Engineer: The starting design is a 74-residue minibinder against a Uma2 family endonuclease from the Terrabacteria group.

Target: MRRLPGPHPAKRRNPVVSRVFGPSEDGSPGPRRYDRAESRGDRTCAKWSEVGLGVAKPMRSDRWTGADLDHLPENGLHYEVLNGQLVVSAPPTTRHQVVLHGMAHALNAALPDDDYEIGYGLGVLIGQDEPIPDLIVTASPIDPDLSRVPAEQVVLAIEVVSESSRMADRSIKPLLYAEAGIPHYWRCEIQPVHPQLPGELPPVVFTYVLGTDGSYQLTHRVSAGDTVTLRIPFEFCVDPAALLSV

Starting binder: GEEEKRRKQYELFHKYFDEMQELFLEYFEVSGEWKLDYVFFRSLSFLTPEELEEFLKKVLEDIRRKIEEKRREQ

Predicted complex (target, then binder):
């Protein structure tokens, strides 16, 4: 029998999701709700990923919400809501899936018997936003009939990024995870990191723990060929080369 | 009204996102790349259905252009 543990409503933890990373639309310093787009429409929505399209003038912008995704076609596309913006992407390529499978296998082998589960391809509900981390580790059973989980269930979010990955994967998502109170975050770089440290070889795993100030604190930067014992919150001994192999 | 406009907009998203998914698969086949995504601001909801359709067509044209560029690089 599978059941979610006593529900952990994200709403009580994060009643208002109002802070984002990035400069404001009016040039003010501080977090912003979206990547590099501006609200006035004098810049193209070319920040719309790799699209260099002309932009319709943004009027008064309402946000996209995770609930809006239920009205989009179920055709294999991945739909995310990041700081009120809809991000549409294809599902992971076979190469990406092979990497995620290997990571999930390694993590699963290290899990304590019945305390944690691993999911991938699942939306994480963070207020009205809904990112899809490449992998999550949850502190409770995942309902196999659902395509999303509450953020309170998530203890680790993992992003596997490559040279072609967007700023959203490296910047926006970790800010959302931190605001949701997710205790651990990994960024796994499968290509060379710039600036590269002496002797560093990809893949490189960056691990973070949520600090008391609500921001992620880097705990490890692990190069391929090095072996390190991580705590998430269980022991996980890893060499990035083995973890992220194709 | 606003309810009818919103319904027409979602019908357009359904129509064009289905084609977009097919183009994404073709792009990855040709390019060998890992990911391609598009960001849609909610401000697009202020467009008329006709304006939104023209925008969505341009998104598909952009993807087709990227596919052709990758083919020529082969």
């Amino acid at each position: 029998m599978r059941r979610l543990p006593g529900p952990h409503p994200a709403k009580r933890r994060n009643p208002v999701v109002s802070r984002v990373f990035g400069p404001s639309e009016d040039g003010s310093p501080g977090p912003r709700r979206y990547d590099r787009a501006e609200s006035r429409g004098d810049r193209t929505c070319a920040k719309w990923s790799e699209v260099g399209l002309g932009v319709a003038k943004p009027m008064r912008s309402d946000r996209w919400t995770g609930a809006d995704l239920d009205h989009l076609p179920e055709n294999g596309l991945h739909y995310e809501v990041l700081n009120g913006q809809l991000v549409v992407s294809a599902p992971p390529t076979t190469r990406h899936q092979v990497v995620l499978h290997g990571m999930a296998h390694a993590l699963n082998a290290a899990l304590p018997d019945d305390d944690y589960e691993i999911g991938y391809g699942l939306g994480v509900l963070i207020g009205q936003d809904e990112p899809i981390p490449d992998l999550i580790v949850t502190a409770s059973p995942i309902d196999p009939d659902l395509s999303r989980v509450p953020a309170e269930q998530v203890v680790l979010a993992i992003e596997v990024v490559s040279e072609s990955s967007r700023m959203a994967d490296r910047s926006i998502k970790p800010l959302l995870y931190a605001e949701a109170g997710i205790p651990h975050y990994w960024r796994c770089e499968i290509q060379p990191v710039h600036p590269q440290l002496p002797g560093e070889l990809p893949p490189v795993v960056f691990t973070y723990v949520l600090g008391t100030d609500g921001s992620y604190q880097l705990t490890h930067r692990v190069s391929a060929g090095d072996t390190v014992t991580l705590r998430i919150p269980f022991e996980f001994c890893v060499d990035p080369a083995a973890l992220l192999s194709v | 009204g606003e309810e009818e406009k919103r319904r027409k907009q979602y019908e357009l998203f359904h129509k064009y996102f289905d084609e977009m998914q097919e183009l994404f698969l073709e792009y990855f086949e040709v390019s060998g790349e890992w990911k391609l995504d598009y960001v849609f601001f909610r401000s697009l909801s202020f467009l008329t259905p006709e304006e939104l359709e023209e925008f969505l067509k341009k998104v598909l044209e952009d993807i087709r252009r990227k596919i052709e560029e990758k083919r020529r690089e082969q």

How does it sit?

Analyst: Its first helix lies across target L72, P73, L77 and A90, while its strand pairs with target L86 and V88. Flanking loops reach target H96 and W64. Every structure and binding outcome here is computed rather than measured.

Engineer: Round one combines H14W and Q21Y. In the helix, H14 touches target P73, and Q21 target N75 and L77. What happens to the interaction?

Analyst: It is predicted to loosen sharply, with no reliable placement of the binder. Either larger ring may crowd the target loop.

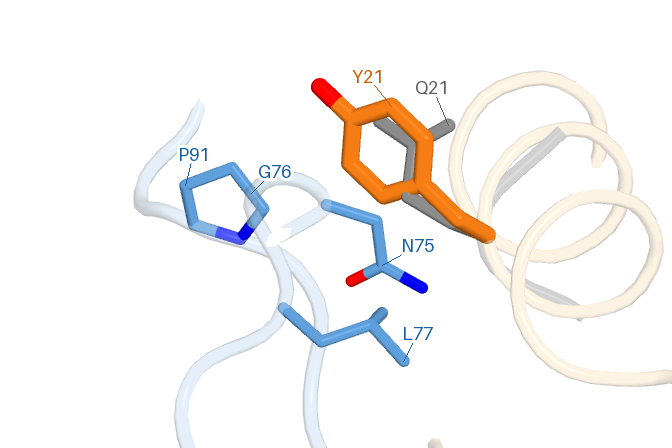
Q21Y overlaid on the earlier pose near target N75 and L77, with the old side chain gray, the new orange and target residues blue. These views use one predicted model apiece and draw its polar contacts as dashes; the description keeps to bonds found in a majority of the models.

Engineer: Loop residue R42 contacts target D62, R63 and W64 and forms a salt bridge with D68. What happens with R42K?

Analyst: Predicted binding stays about level. The pose shifts, but lysine keeps those contacts, suggesting either positive side chain serves. R42 stays.

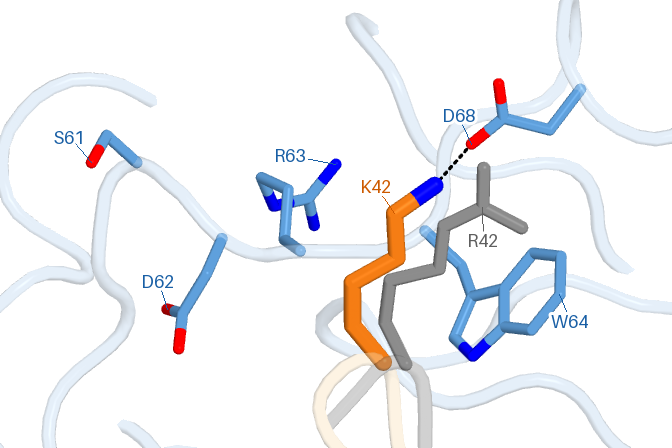
R42K beside target D62, R63, W64 and D68.

Engineer: Strand residue D37 touches target V87 and S89 and pairs with R166. Does D37F gain or lose affinity?

Analyst: It loses much of its predicted affinity. No convincing pose emerges, perhaps because the ring is too bulky here.

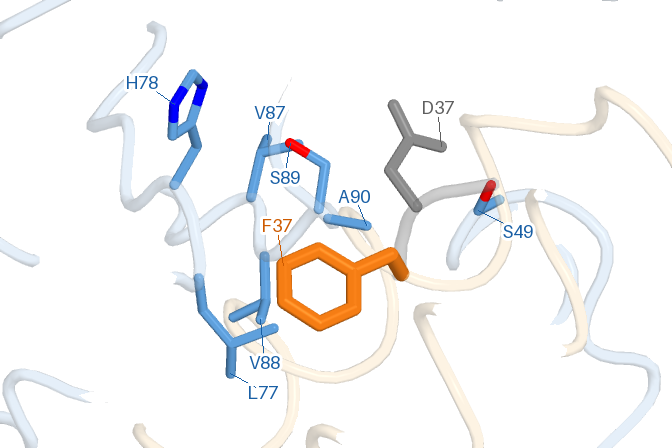
D37F overlaid on the earlier pose near target V87 and S89.

Engineer: Characterise D37Q together with F28M, where the helix meets target A90 and T93.

Analyst: Improved binding is predicted, making this the working design. M28 keeps both contacts, while Q37 trades the salt bridge for a hydrogen bond to target S89. Flexible side chains may fit better, though neither substitution can be credited alone.

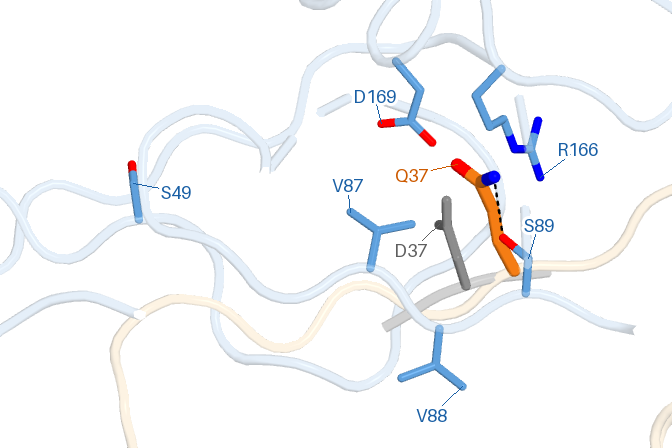
D37Q beside target V87, S89 and R166.

Engineer: M28 rests on target A90 and T93, and loop residue E33 on target S164. Does M28Y with E33N hurt?

Analyst: Yes, modelled binding suffers badly, leaving no dependable pose. The starting design accommodates a ring at 28, so tyrosine's hydroxyl or the loop change may be responsible.

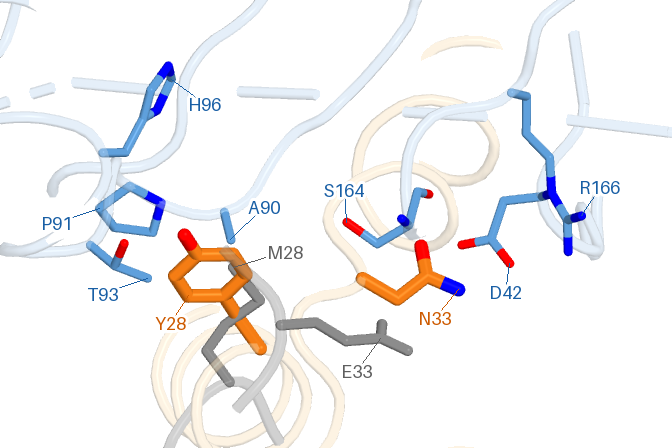
M28Y and E33N overlaid on the earlier pose near target A90, T93 and S164.

Engineer: After the strand, F41 touches target K47, W48 and Q85, and F46 grazes target D62. Does F41P with F46Q weaken or strengthen the grip?

Analyst: It strengthens the predicted grip, and both carry forward. P41 only brushes target Q85 and Q46 has no lasting contact, but binder F40 gains a backbone hydrogen bond to Q85. The benefit may come from loop shape.

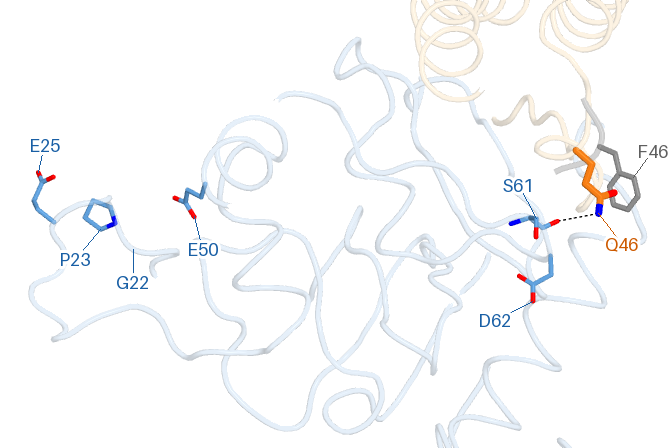
F46Q near target S61 and D62.

Engineer: Helix residue F24 covers target L77, V88, S89 and A90. Loop residue W34 nestles against target R95, H96, V99, V160 and I190. What do F24V and W34V do together?

Analyst: They loosen the modelled interaction and are dropped. V24 reaches only target A90, and V34 only S162, so valine probably leaves space unfilled.

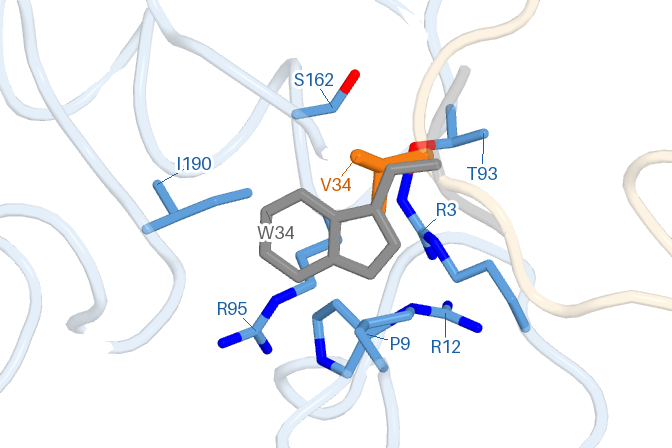
W34V near target R95, S162 and I190, with the old binder overlaid on the new pose.

Engineer: What happens with F24M alone, replacing that same ring?

Analyst: Binding is expected to improve, and M24 joins the working design. It touches target S89 and A90, while binder Q46 gains a hydrogen bond to target D62. Methionine covers less of the target, but its flexibility may ease the fit.

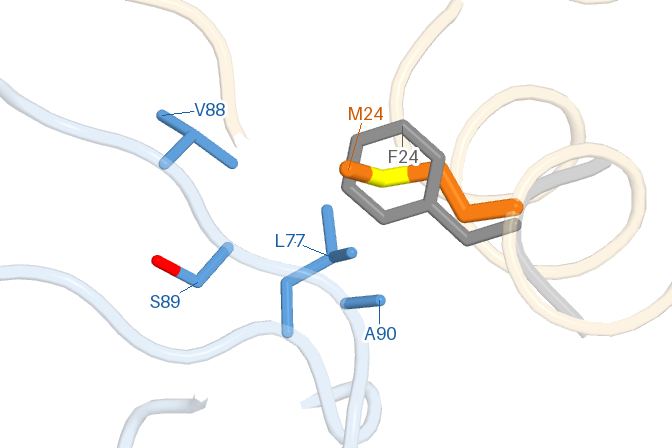
F24M near target S89 and A90, with the old binder overlaid on the new pose.

Engineer: With M24 against target S89 and A90, does M24I gain or lose affinity?

Analyst: It loses heavily in predicted affinity. Isoleucine keeps only target A90. Like valine, it branches near the backbone, which may suit this helix position poorly.

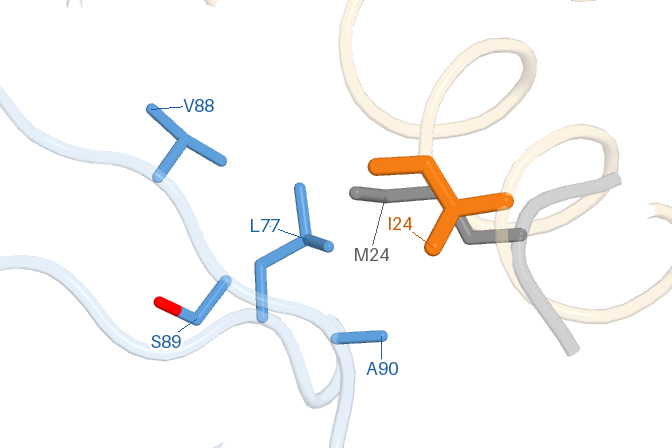
M24I beside target V88, S89 and A90.

Engineer: Helix residue F13 lies against target W64 and L72. Characterise F13Y.

Analyst: Essentially unchanged binding is predicted, so F13 stays. Tyrosine keeps both contacts in a shifted pose, and its hydroxyl apparently adds little.

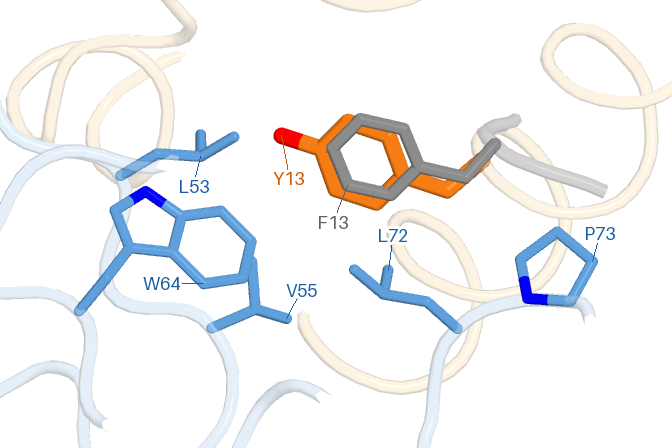
F13Y beside target W64 and L72.

Engineer: This round pairs W34E with K35Q. W34 occupies the patch around target H96, and K35 forms salt bridges with target D134 and D169. Does the pair hurt?

Analyst: No, it is predicted to be about neutral, and is not kept. E34 forms a salt bridge with target R95, and Q35 hydrogen-bonds to target D169. These polar contacts may offset what is lost.

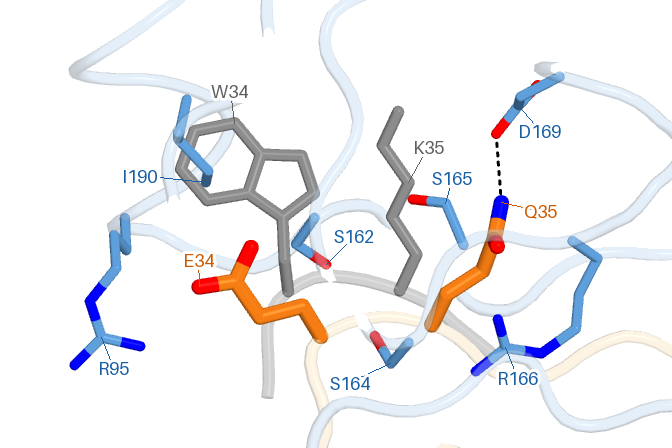
W34E and K35Q near target R95, S162 and D169.

Engineer: Strand residue F40 pairs its backbone with target L86 and leans on L86 and V88. Does F40R weaken or strengthen the grip?

Analyst: It greatly weakens the computed grip, and no trustworthy pose remains. A charge probably sits badly against these hydrophobic residues.

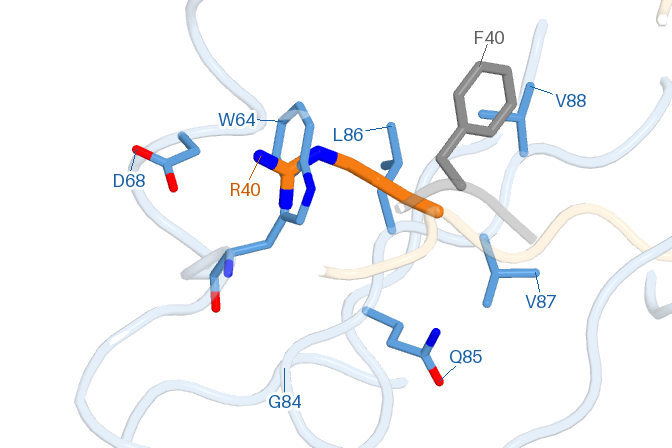
F40R overlaid on the earlier pose near target L86 and V88.

Engineer: What about F40Y there, together with L36R? L36 shares a backbone hydrogen bond with target A90.

Analyst: The modelled interaction loosens greatly. Both positions keep their contacts, so those do not explain it, though binder M20 loses target V88 and hydrogen bonds around target N75 rearrange. Either substitution could be responsible.

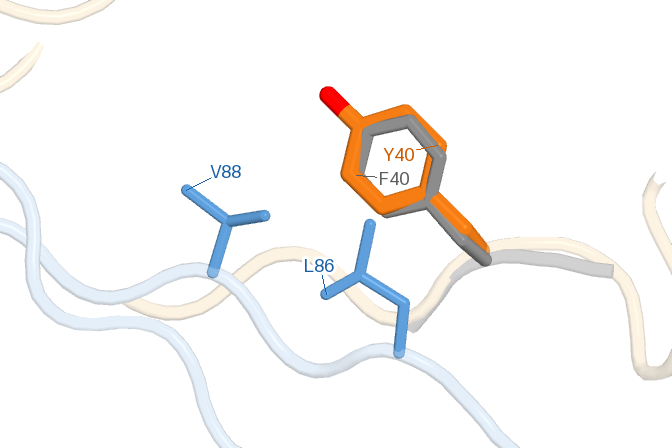
F40Y near target L86 and V88, with the old binder overlaid on the new pose.

Engineer: What happens with F40L alone, on that same patch?

Analyst: Binding is expected to deteriorate, so F40 stays. Leucine preserves the backbone pairing and touches target L86 and V88, but may cover them less fully than the ring.

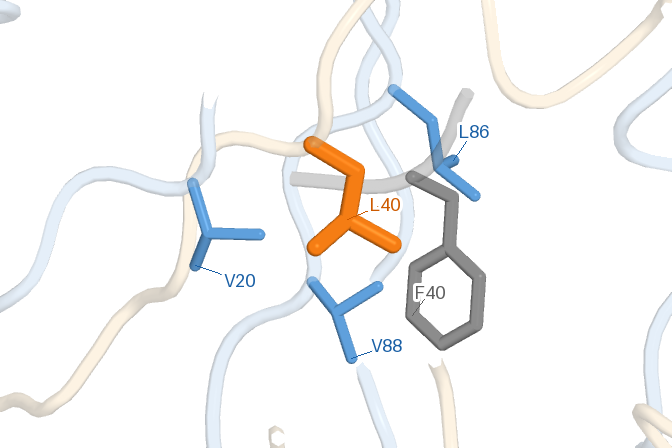
F40L beside target L86 and V88.

Engineer: Loop residue S43 just grazes target D62. Does S43P gain or lose affinity?

Analyst: It gains predicted affinity and enters the working design. The pose shifts, and P43 settles against target D62 and R63. Proline restricts the backbone, plausibly holding the loop in a useful shape.

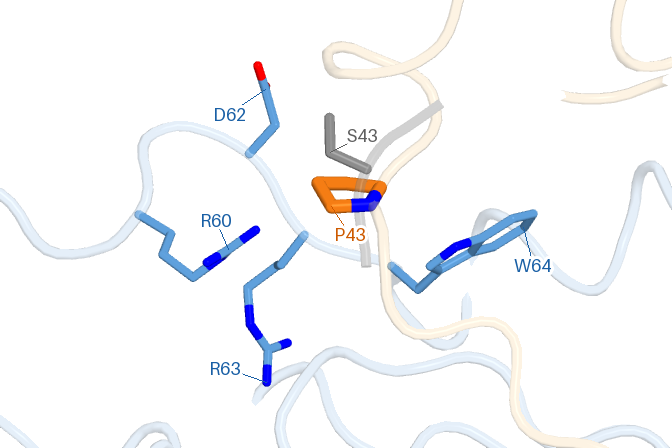
S43P beside target D62 and R63.

Engineer: R42 now makes a backbone hydrogen bond to target W64, beside those P43 contacts. Characterise R42I with P43W.

Analyst: Impaired binding is predicted. I42 moves to target G84 and Q85, W43 merely skims target G54 and K57, and binder L44 loses target W64. The pair seems to displace the loop.

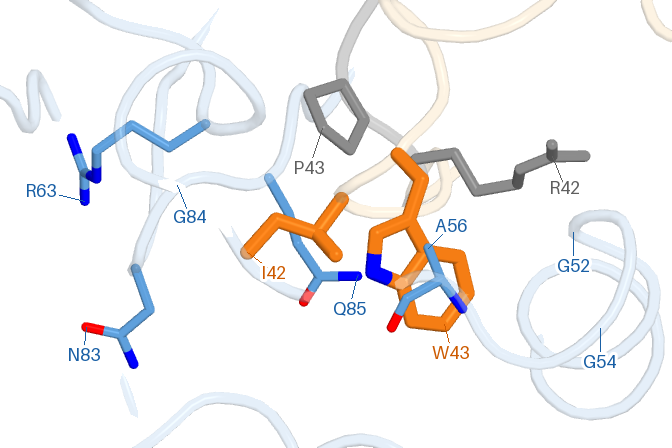
R42I and P43W near target G54, G84 and Q85, with the old binder overlaid on the new pose.

Engineer: In the working design, L44 rests on target W64. Does L44W hurt?

Analyst: Yes, predicted binding suffers. Tryptophan still touches target W64, but the pose shifts, costing binder R42 its bond to W64 and binder K35 its salt bridge with target D169. The extra bulk may be the cause.

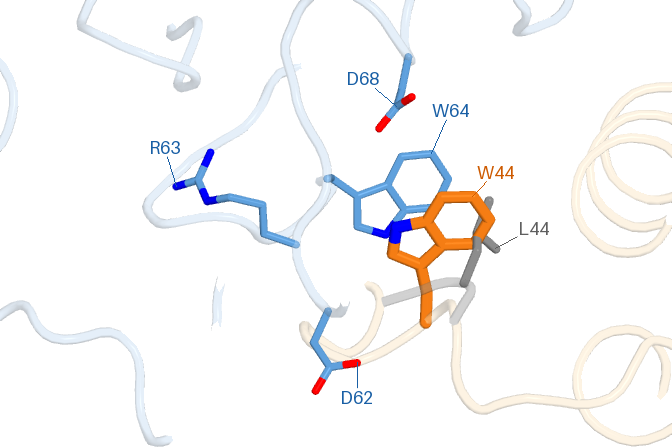
L44W near target W64, with the old binder overlaid on the new pose.

Engineer: Which design is best overall?

Analyst: The one carrying F24M, F28M, D37Q, F41P, S43P and F46Q. It is predicted to bind far better than the start, with a confidently modelled interface.

Its sequence: GEEEKRRKQYELFHKYFDEMQELMLEYMEVSGEWKLQYVFPRPLSQLTPEELEEFLKKVLEDIRRKIEEKRREQ

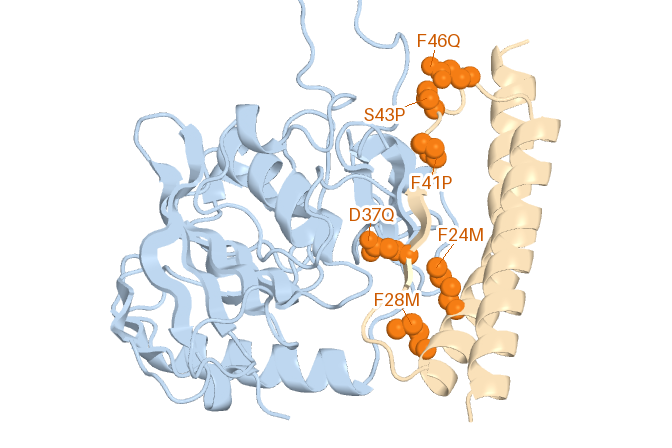
The final complex, with the target pale blue, the binder pale orange and side chains that differ from the start as orange spheres.

Engineer: What does this target want from a binder?

Analyst: The predictions favor a strand whose positions 36, 38 and 40 pair with target A90, V88 and L86, with phenylalanine at 40. Alongside, binder Y10, F13 and F17 cover the surface around target L72 and P73, and flexible methionine suits 24. M28 and polar Q37 are favored as a pair.

Before the strand, W34 supplies packing and K35 meets target D134 and D169, though E34 with Q35 does about as well. After it, the predictions favor proline at 43, leucine at 44, and P41 together with Q46.

They argue against isoleucine at 24, phenylalanine at 37, arginine or leucine at 40, and tryptophan at 44. Large rings at 14, 21 and 43 and tyrosine at 28 or 40 are also suspect, but that evidence comes only from paired substitutions.